User: An arginine on a helix, next to a glycine-rich loop, stands out at this site on a bacterial acylphosphatase. I have the target and a nanobody (VHH) designed against it.

Target: MIAKHLILSGRVQGVGFRDWMVTRARRLALAGWVRNRADGTLEALVAGDAPAVEELLRACRRGPPLADVTDIVETFAEPPAEPGFVKRATG

Starting nanobody: QVQLQESGGGLVQAGGSLRLSCAASGSTLSLYNVGWYRQAPGKQRELVAVILKGGPLYADSVKGRFTISRDNAKNTVYLQMDSLRPEDTAVYYCNADDNGRYGEDYWGQGTQVTVSS

Co-folded model of the target and the binder:
Amino acid sequence: MIAKHLILSGRVQGVGFRDWMVTRARRLALAGWVRNRADGTLEALVAGDAPAVEELLRACRRGPPLADVTDIVETFAEPPAEPGFVKRATG
Amino acid sequence: QVQLQESGGGLVQAGGSLRLSCAASGSTLSLYNVGWYRQAPGKQRELVAVILKGGPLYADSVKGRFTISRDNAKNTVYLQMDSLRPEDTAVYYCNADDNGRYGEDYWGQGTQVTVSS
Repeated sequence: MIAKHLILSGRVQGVGFRDWMVTRARRLALAGWVRNRADGTLEALVAGDAPAVEELLRACRRGPPLADVTDIVETFAEPPAEPGFVKRATG
Repeated sequence: QVQLQESGGGLVQAGGSLRLSCAASGSTLSLYNVGWYRQAPGKQRELVAVILKGGPLYADSVKGRFTISRDNAKNTVYLQMDSLRPEDTAVYYCNADDNGRYGEDYWGQGTQVTVSS
């Protein structure tokens, strides 16, 4: 099992990305969260089975229809304390 | 907290027009990414139009027929819907996305649009 911290750049806010990611992450049985950042990026913590995490990362490169993802920065992370995948308030 | 109220829905024949309004209270809509979503029975909710920093964006299914606009003096966002088709039938929801600030995004209760042939 792995955990990844993600920062997505591009047109990623205001286009339904957070709800899109919650739906997909829950289908893949992943834990974590997603939130908007004040700098215009989208931040997520994604944890679970390694193939499922990689599938979510692959899907995030396209995102929902009106998104335009220009970069994803991924780093190793500690897994979340709580089960499930949720939206969080922006920092 | 922001409260959103949609209005302007109704029954219209194919080829007709409607203008939806999303009036806000509790905060200024210009601080948010404001969009219109729709949900037909048995289908997933879809984004049809949004006003972002770089301007309006539209789903391919409505491009050229729908126009989103903002009136900051009235704290209201509009969706002008022209050349309506039966497949546009749905409940339309206004959404204000917090644009990277504290808080969750906000939704109205929705307004029904029904397009008959």

How do they meet?

Reply: Every structure and binding effect here comes from computed models of the complex, not from measurement. Numbering runs sequentially along each chain, without an antibody scheme.

That arginine is target R18. It forms salt bridges with D97 and D105 in the binder's CDR3, and D105 also pairs with target K87. Binder N33, L47, L52 and L57 lie against the target's R11 to G16 loop, with L47 also reaching target L66. Each step mutates the template, meaning the best design so far.

User: What does L57P do?

Reply: It is predicted to impair binding. In CDR2, L57 rests against target R11, and with proline the model cannot place the binder reliably. Proline shortens the side chain and constrains the backbone, either of which could matter. The template keeps leucine.

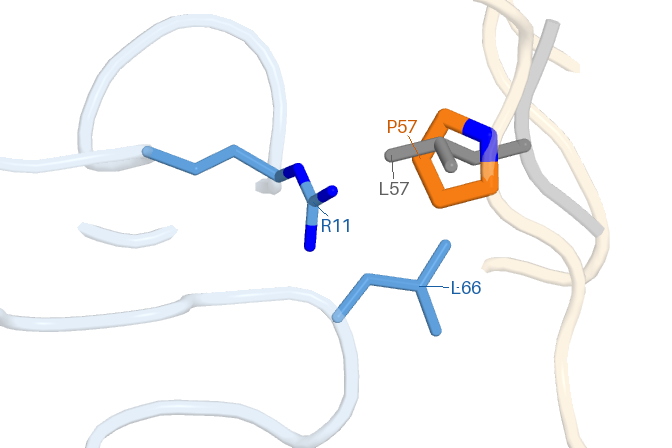
L57P near target R11 and L66, with the old side chain gray, the new one orange and target residues blue. Dashes in these pictures mark polar contacts in a single prediction; some don't hold up in repeat predictions, and the text doesn't count them.

User: And G100T?

Reply: Predicted binding is about the same. This CDR3 glycine only grazes target Q13, N36, R37, A38 and T90, and threonine keeps just the faint contact with T90. It makes nothing new, and the template is unchanged.

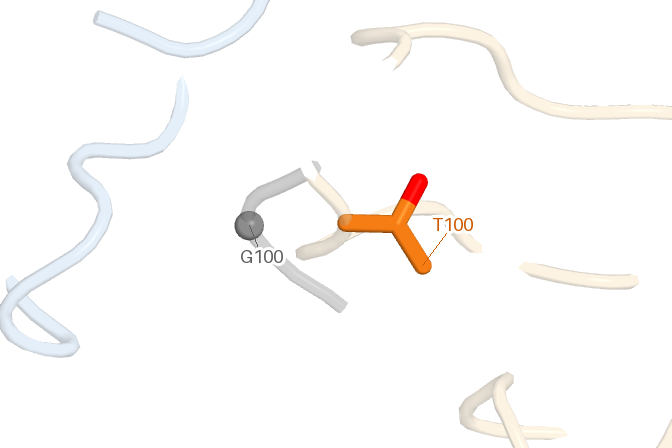
G100T, with the old binder laid onto the new pose and no target residue near enough to draw.

User: What about V50Q+D97S?

Reply: The pair is predicted to destabilize the complex severely. Binder V50, in CDR2, only brushes target G14, whereas D97 hydrogen-bonds to the G14 backbone and pairs with R18. The variant has no trustworthy pose. Losing the acid is a plausible cause, but glutamine's share cannot be separated, and both mutations are dropped.

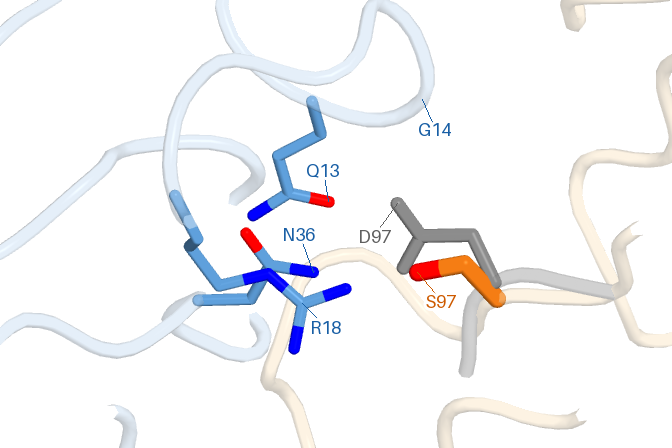
D97S beside target Q13, G14, R18 and N36, with the variant laid onto the earlier design's pose.

User: How does Y102S fare?

Reply: It leaves predicted binding essentially unchanged. The CDR3 tyrosine skims target T90, and serine skims A89 and T90. The aromatic ring seems to contribute little, but the template keeps it.

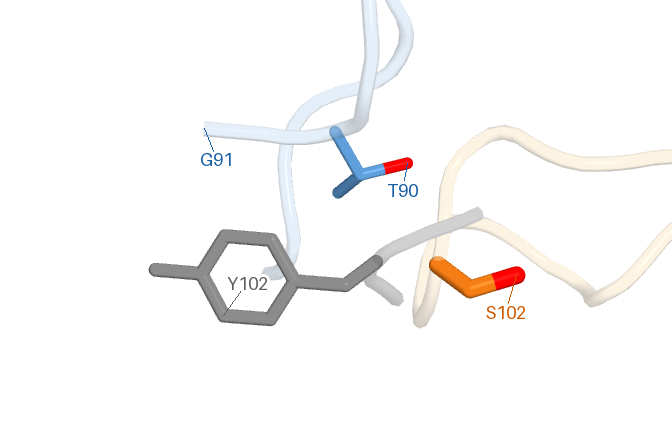
Y102S near target T90 and G91.

User: What happens with D97E+N99Q?

Reply: Together they are predicted to boost binding. Binder E97 retains the G14 backbone hydrogen bond and the R18 salt bridge, while also lying against R18 and hydrogen-bonding to target N36. An unfavorable approach between binder D105 and target D19 disappears too. Binder Q99 stays peripheral, adding light contact with target R37 and A38 to that with Q13.

Glutamate's extra methylene plausibly lets the same charge reach more partners, though this step does not isolate it. Both mutations enter the template.

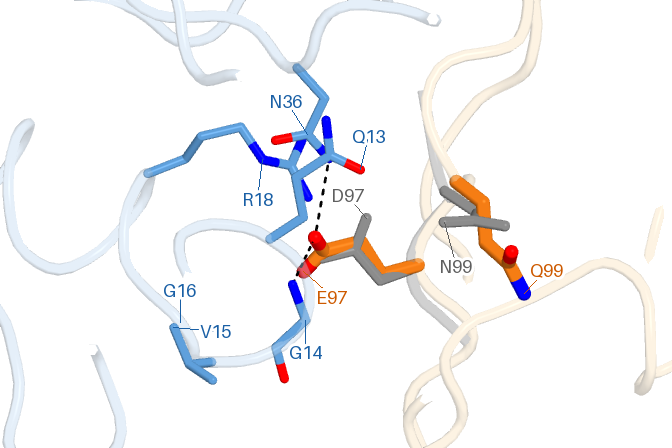
D97E+N99Q with target Q13, G14, V15, G16, R18 and N36.

User: And G103N?

Reply: This is predicted to stabilize the complex. The CDR3 glycine hardly reaches target A89 and T90. Asparagine nestles against target R35, N36 and A89, hydrogen-bonds to the N36 backbone, and bonds to T90 through both side chain and backbone. Binder D98 loses a hydrogen bond to T90.

An amide can both donate and accept hydrogen bonds, which likely suits this polar gap between the target's strand and tail. N103 joins the template.

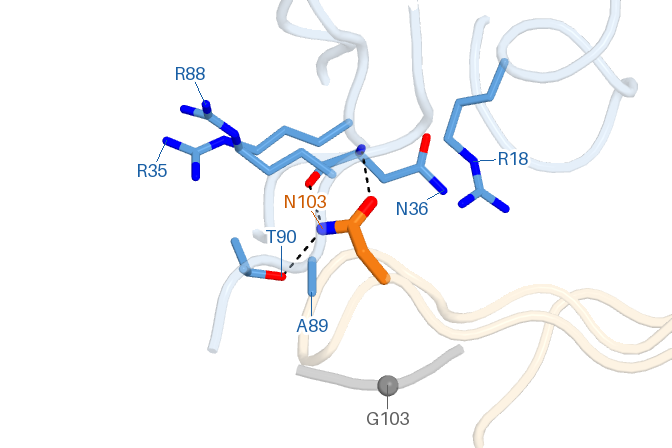
G103N among target R18, R35, N36, R88, A89 and T90, with the old binder laid onto the new pose.

User: What does D98N do?

Reply: It is predicted to diminish binding. The backbone of D98, in CDR3, hydrogen-bonds to target N36, and asparagine leaves only a glancing contact. Binder N103 also loses its backbone bond to T90. Since the affected bonds use backbone atoms, the acid may act indirectly by shaping the loop. D98 stays.

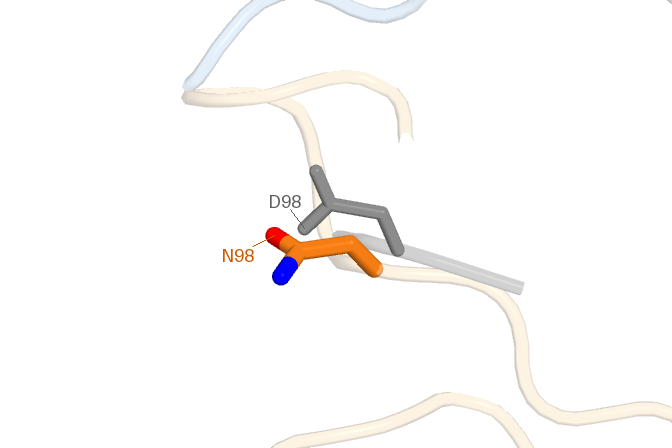
D98N, with no target residue close enough to be shown.

User: What about L52Y+R101H?

Reply: A large drop is expected: the pair is predicted to impair binding heavily. In CDR2, L52 sits against target R11 and G14, but tyrosine keeps only R11. In CDR3, R101 has a backbone hydrogen bond to target T90, while histidine merely grazes A38 and T90. The backbone bond from binder N103 to T90 goes as well. Either mutation could be responsible, and neither is kept.

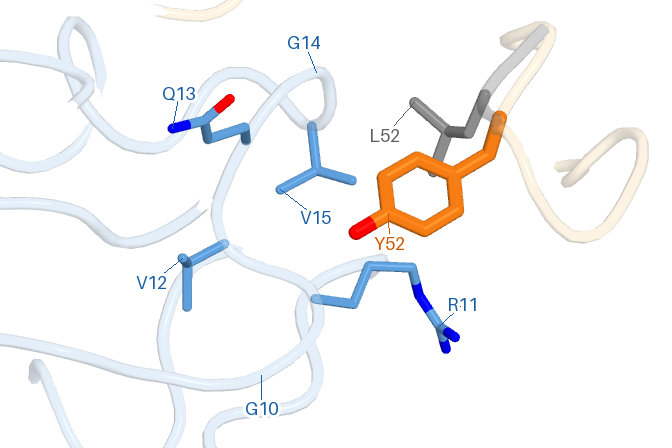
L52Y beside target G10, R11, V12, Q13, G14 and V15.

User: How about D105Y?

Reply: Tyrosine here is predicted to destabilize the complex greatly. It leans on target K87 and hydrogen-bonds to it, but the salt bridges to R18 and K87 are gone. Binder E97 also loses its close fit against R18 and its bond to N36. A neutral ring apparently cannot replace a charge between basic residues, even with acidic target D19 nearby. The template retains D105.

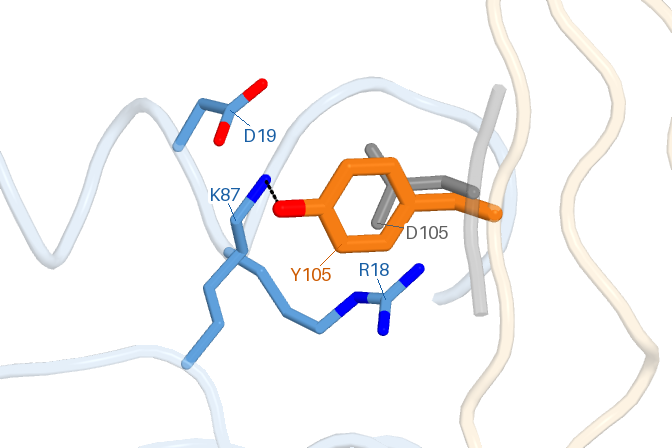
D105Y with target R18, D19 and K87.

User: And Q99M?

Reply: There is no appreciable change in predicted binding. Methionine brushes target Q13, R37 and A38, just as glutamine does, so the position seems tolerant. Binder N103 loses its backbone bond to T90 here too, which suggests that this bond matters little by itself. Q99 remains.

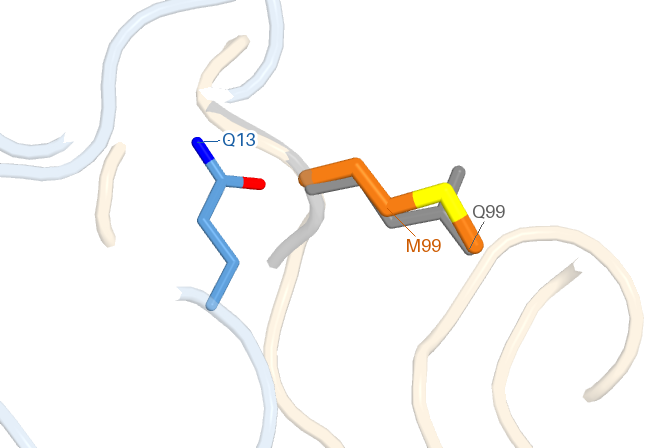
Q99M next to target Q13.

User: What does E97S do?

Reply: It is predicted to diminish binding. Serine gives up the hydrogen bonds to target G14 and N36 and the salt bridge to R18, retaining only slight contact with G14 and R18. It is probably too short for these partners and has no charge to offer the arginine. Glutamate stays.

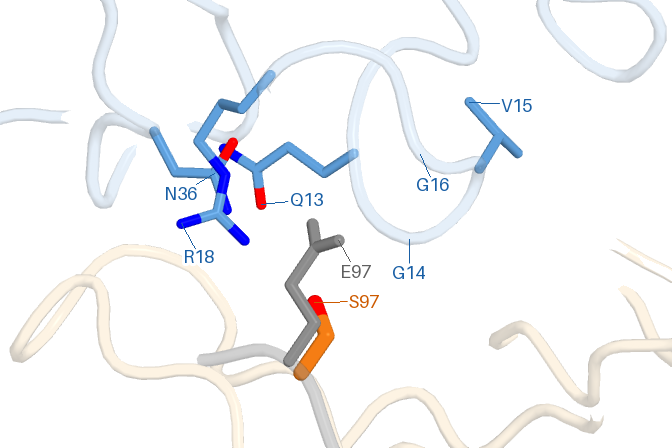
E97S with target Q13, G14, V15, G16, R18 and N36.

User: What happens with E97N+G100K?

Reply: The combination is predicted to impair binding severely. Binder N97 loses glutamate's salt bridge and hydrogen bonds, and K100 finds no stable partner. Binder Y102 moves against target N36 and R37 and gains a backbone bond to N36. However, binder N33 leaves target G14, and R101 and N103 lose their backbone bonds to T90. The loop appears to rearrange, with neither mutation identifiable as the sole cause. Both are discarded.

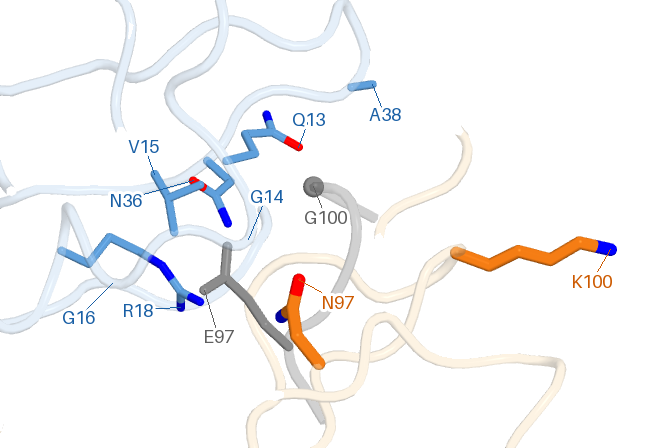
E97N+G100K with target Q13, G14, V15, G16, R18, N36 and A38.

User: And G100R?

Reply: Arginine is predicted to destabilize the complex. It replaces glycine's light contacts with nothing lasting. Binder Y102 gains contacts with target N36 and A38, and N103 trades its backbone bond to T90 for one to R18. Meanwhile, binder N33 slips off target G14, and E97 fits less closely against R18. A long, positive side chain may disturb the loop beside this arginine-rich surface. Glycine is retained.

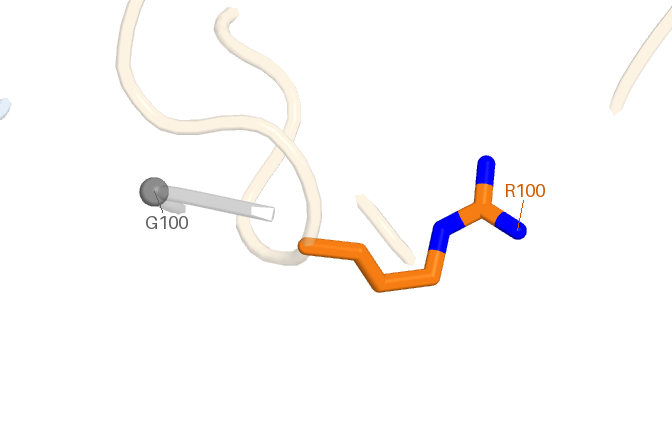
G100R, with the old binder laid onto the new pose and no target residue within drawing range.

User: How does L52D fare?

Reply: It is predicted to diminish binding sharply. Aspartate gains a salt bridge with target R11 but loses leucine's snug contact with R11 and G14. Binder L57 picks up target L66, while N103 loses its backbone bond to T90.

An exposed salt bridge competes with water and may not repay the loss of a nonpolar fit. Tyrosine also lost G14, so leucine's shape probably matters as well. L52 stays.

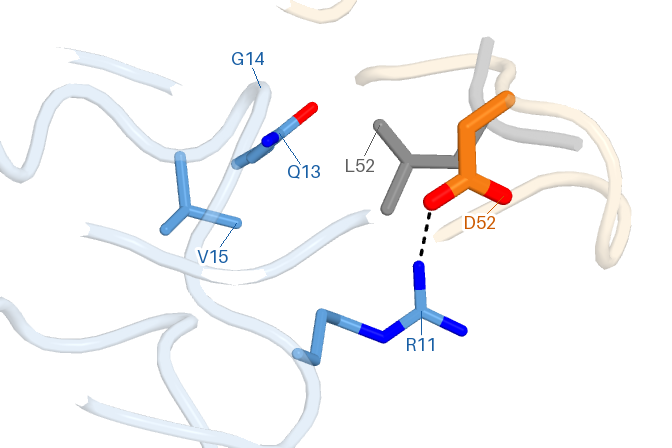
L52D beside target R11, Q13, G14 and V15.

User: What about N103Q?

Reply: The longer amide is predicted to impair binding. Glutamine still hydrogen-bonds to target T90 and the N36 backbone, and it adds a bond to R18 and contact with R88. It loses the close fit against N36 and the backbone bond to T90. These exchanges do not clearly explain the result, though asparagine may simply fit the space better. The template keeps N103.

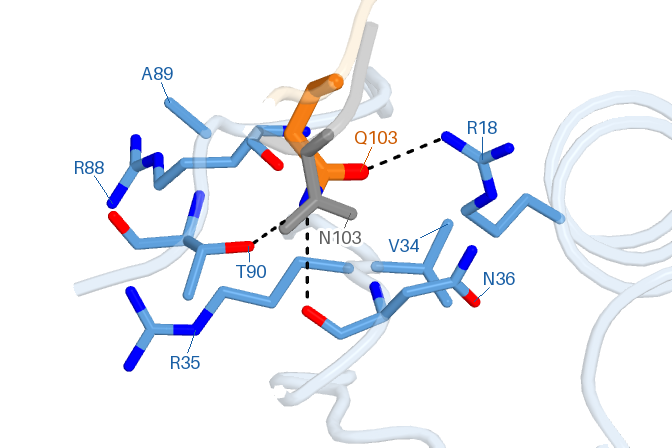
N103Q among target R18, V34, R35, N36, R88, A89 and T90.

User: And Y102T?

Reply: It is predicted to improve binding. Where tyrosine skims target A89 and T90, threonine makes a backbone-to-backbone hydrogen bond with T90. Binder N103 switches its backbone bond from T90 to R18, and E97 sits less tightly against R18.

Serine made no difference in an earlier template, so smallness alone may not be the reason. Threonine's branched side chain could favor a backbone shape that pairs with the target's tail. T102 is carried forward.

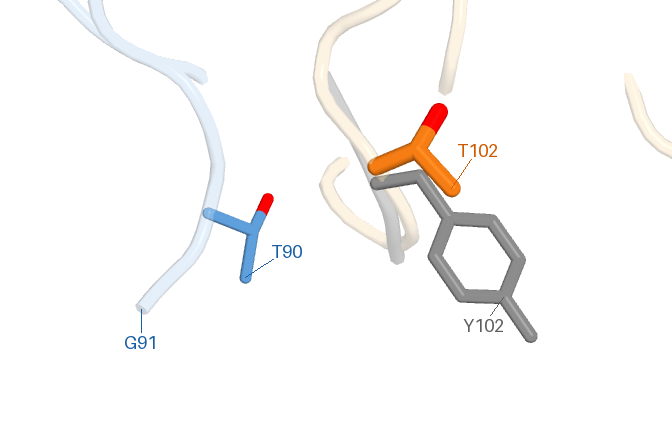
Y102T near target T90 and G91.

User: What does G100L do?

Reply: Leucine is predicted to destabilize the complex substantially. In this template, the G100 backbone hydrogen-bonds to target T90, which leucine only grazes. Binder T102 loses its bond to T90, D98 loses its bond to N36, and E97 loosens against G14. Binder D105 also approaches the like-charged target D19.

Threonine was tolerated here in the starting design, so glycine is not always required, but the present loop seems to lack room for larger side chains. G100 stays.

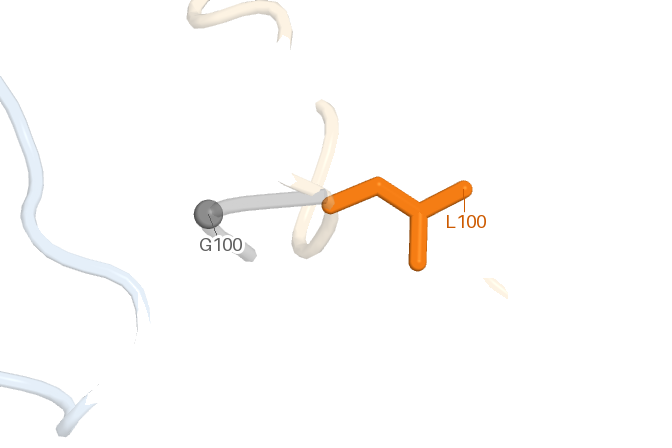
G100L, with the old binder laid onto the new pose and no target residue close enough to appear.

User: How about D105L?

Reply: This mutation is predicted to diminish binding greatly. The salt bridges to target R18 and K87 give way to faint contacts with them and D19. Binder E97 shifts its close contact from G14 to R18, and D98 and T102 lose their backbone bonds to N36 and T90. As with tyrosine, removing the charge seems to unsettle other parts of CDR3. D105 is kept.

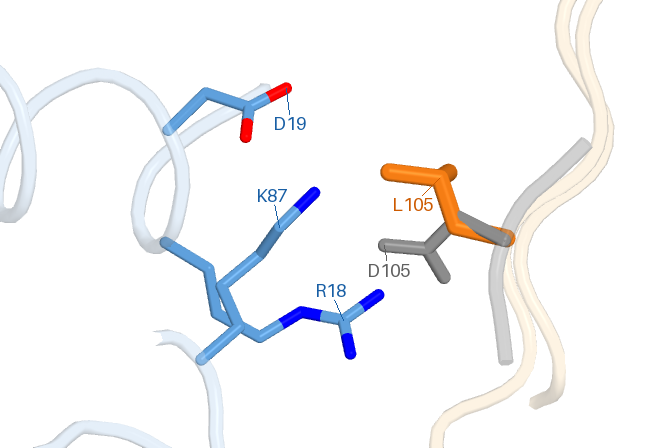
D105L with target R18, D19 and K87.

User: Which design comes out best, and what does this target want?

Reply: The best carries D97E+N99Q+Y102T+G103N. It is predicted to bind far better than the starting nanobody, with a confidently modelled interface.

Final nanobody: QVQLQESGGGLVQAGGSLRLSCAASGSTLSLYNVGWYRQAPGKQRELVAVILKGGPLYADSVKGRFTISRDNAKNTVYLQMDSLRPEDTAVYYCNAEDQGRTNEDYWGQGTQVTVSS

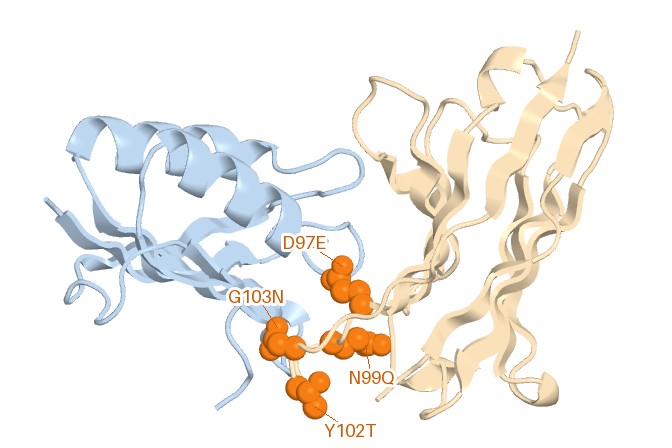
The whole final complex, with the target pale blue, the binder pale orange and side chains that differ from the start as orange spheres.

The predictions favor acids around target R18. Binder E97 pairs with it while reaching N36 and the G14 and G16 backbone, and D105 bridges it to K87. Along target N36 and T90, they favor a compact CDR3 that can make backbone hydrogen bonds, with aspartate at binder position 98, glycine at 100, threonine at 102 and asparagine at 103. Binder R101 also bonds to T90 through its backbone, while position 99 appears forgiving.

Over target R11, G14, V15 and L66, the models favor nonpolar contact, supplied by binder L52 and L57 and by framework L47, which was never varied. They disfavor neutral replacements for the acids at 97, 98 and 105, large side chains at 100, a longer amide at 103, proline at 57, and trading the fit of L52 for a salt bridge.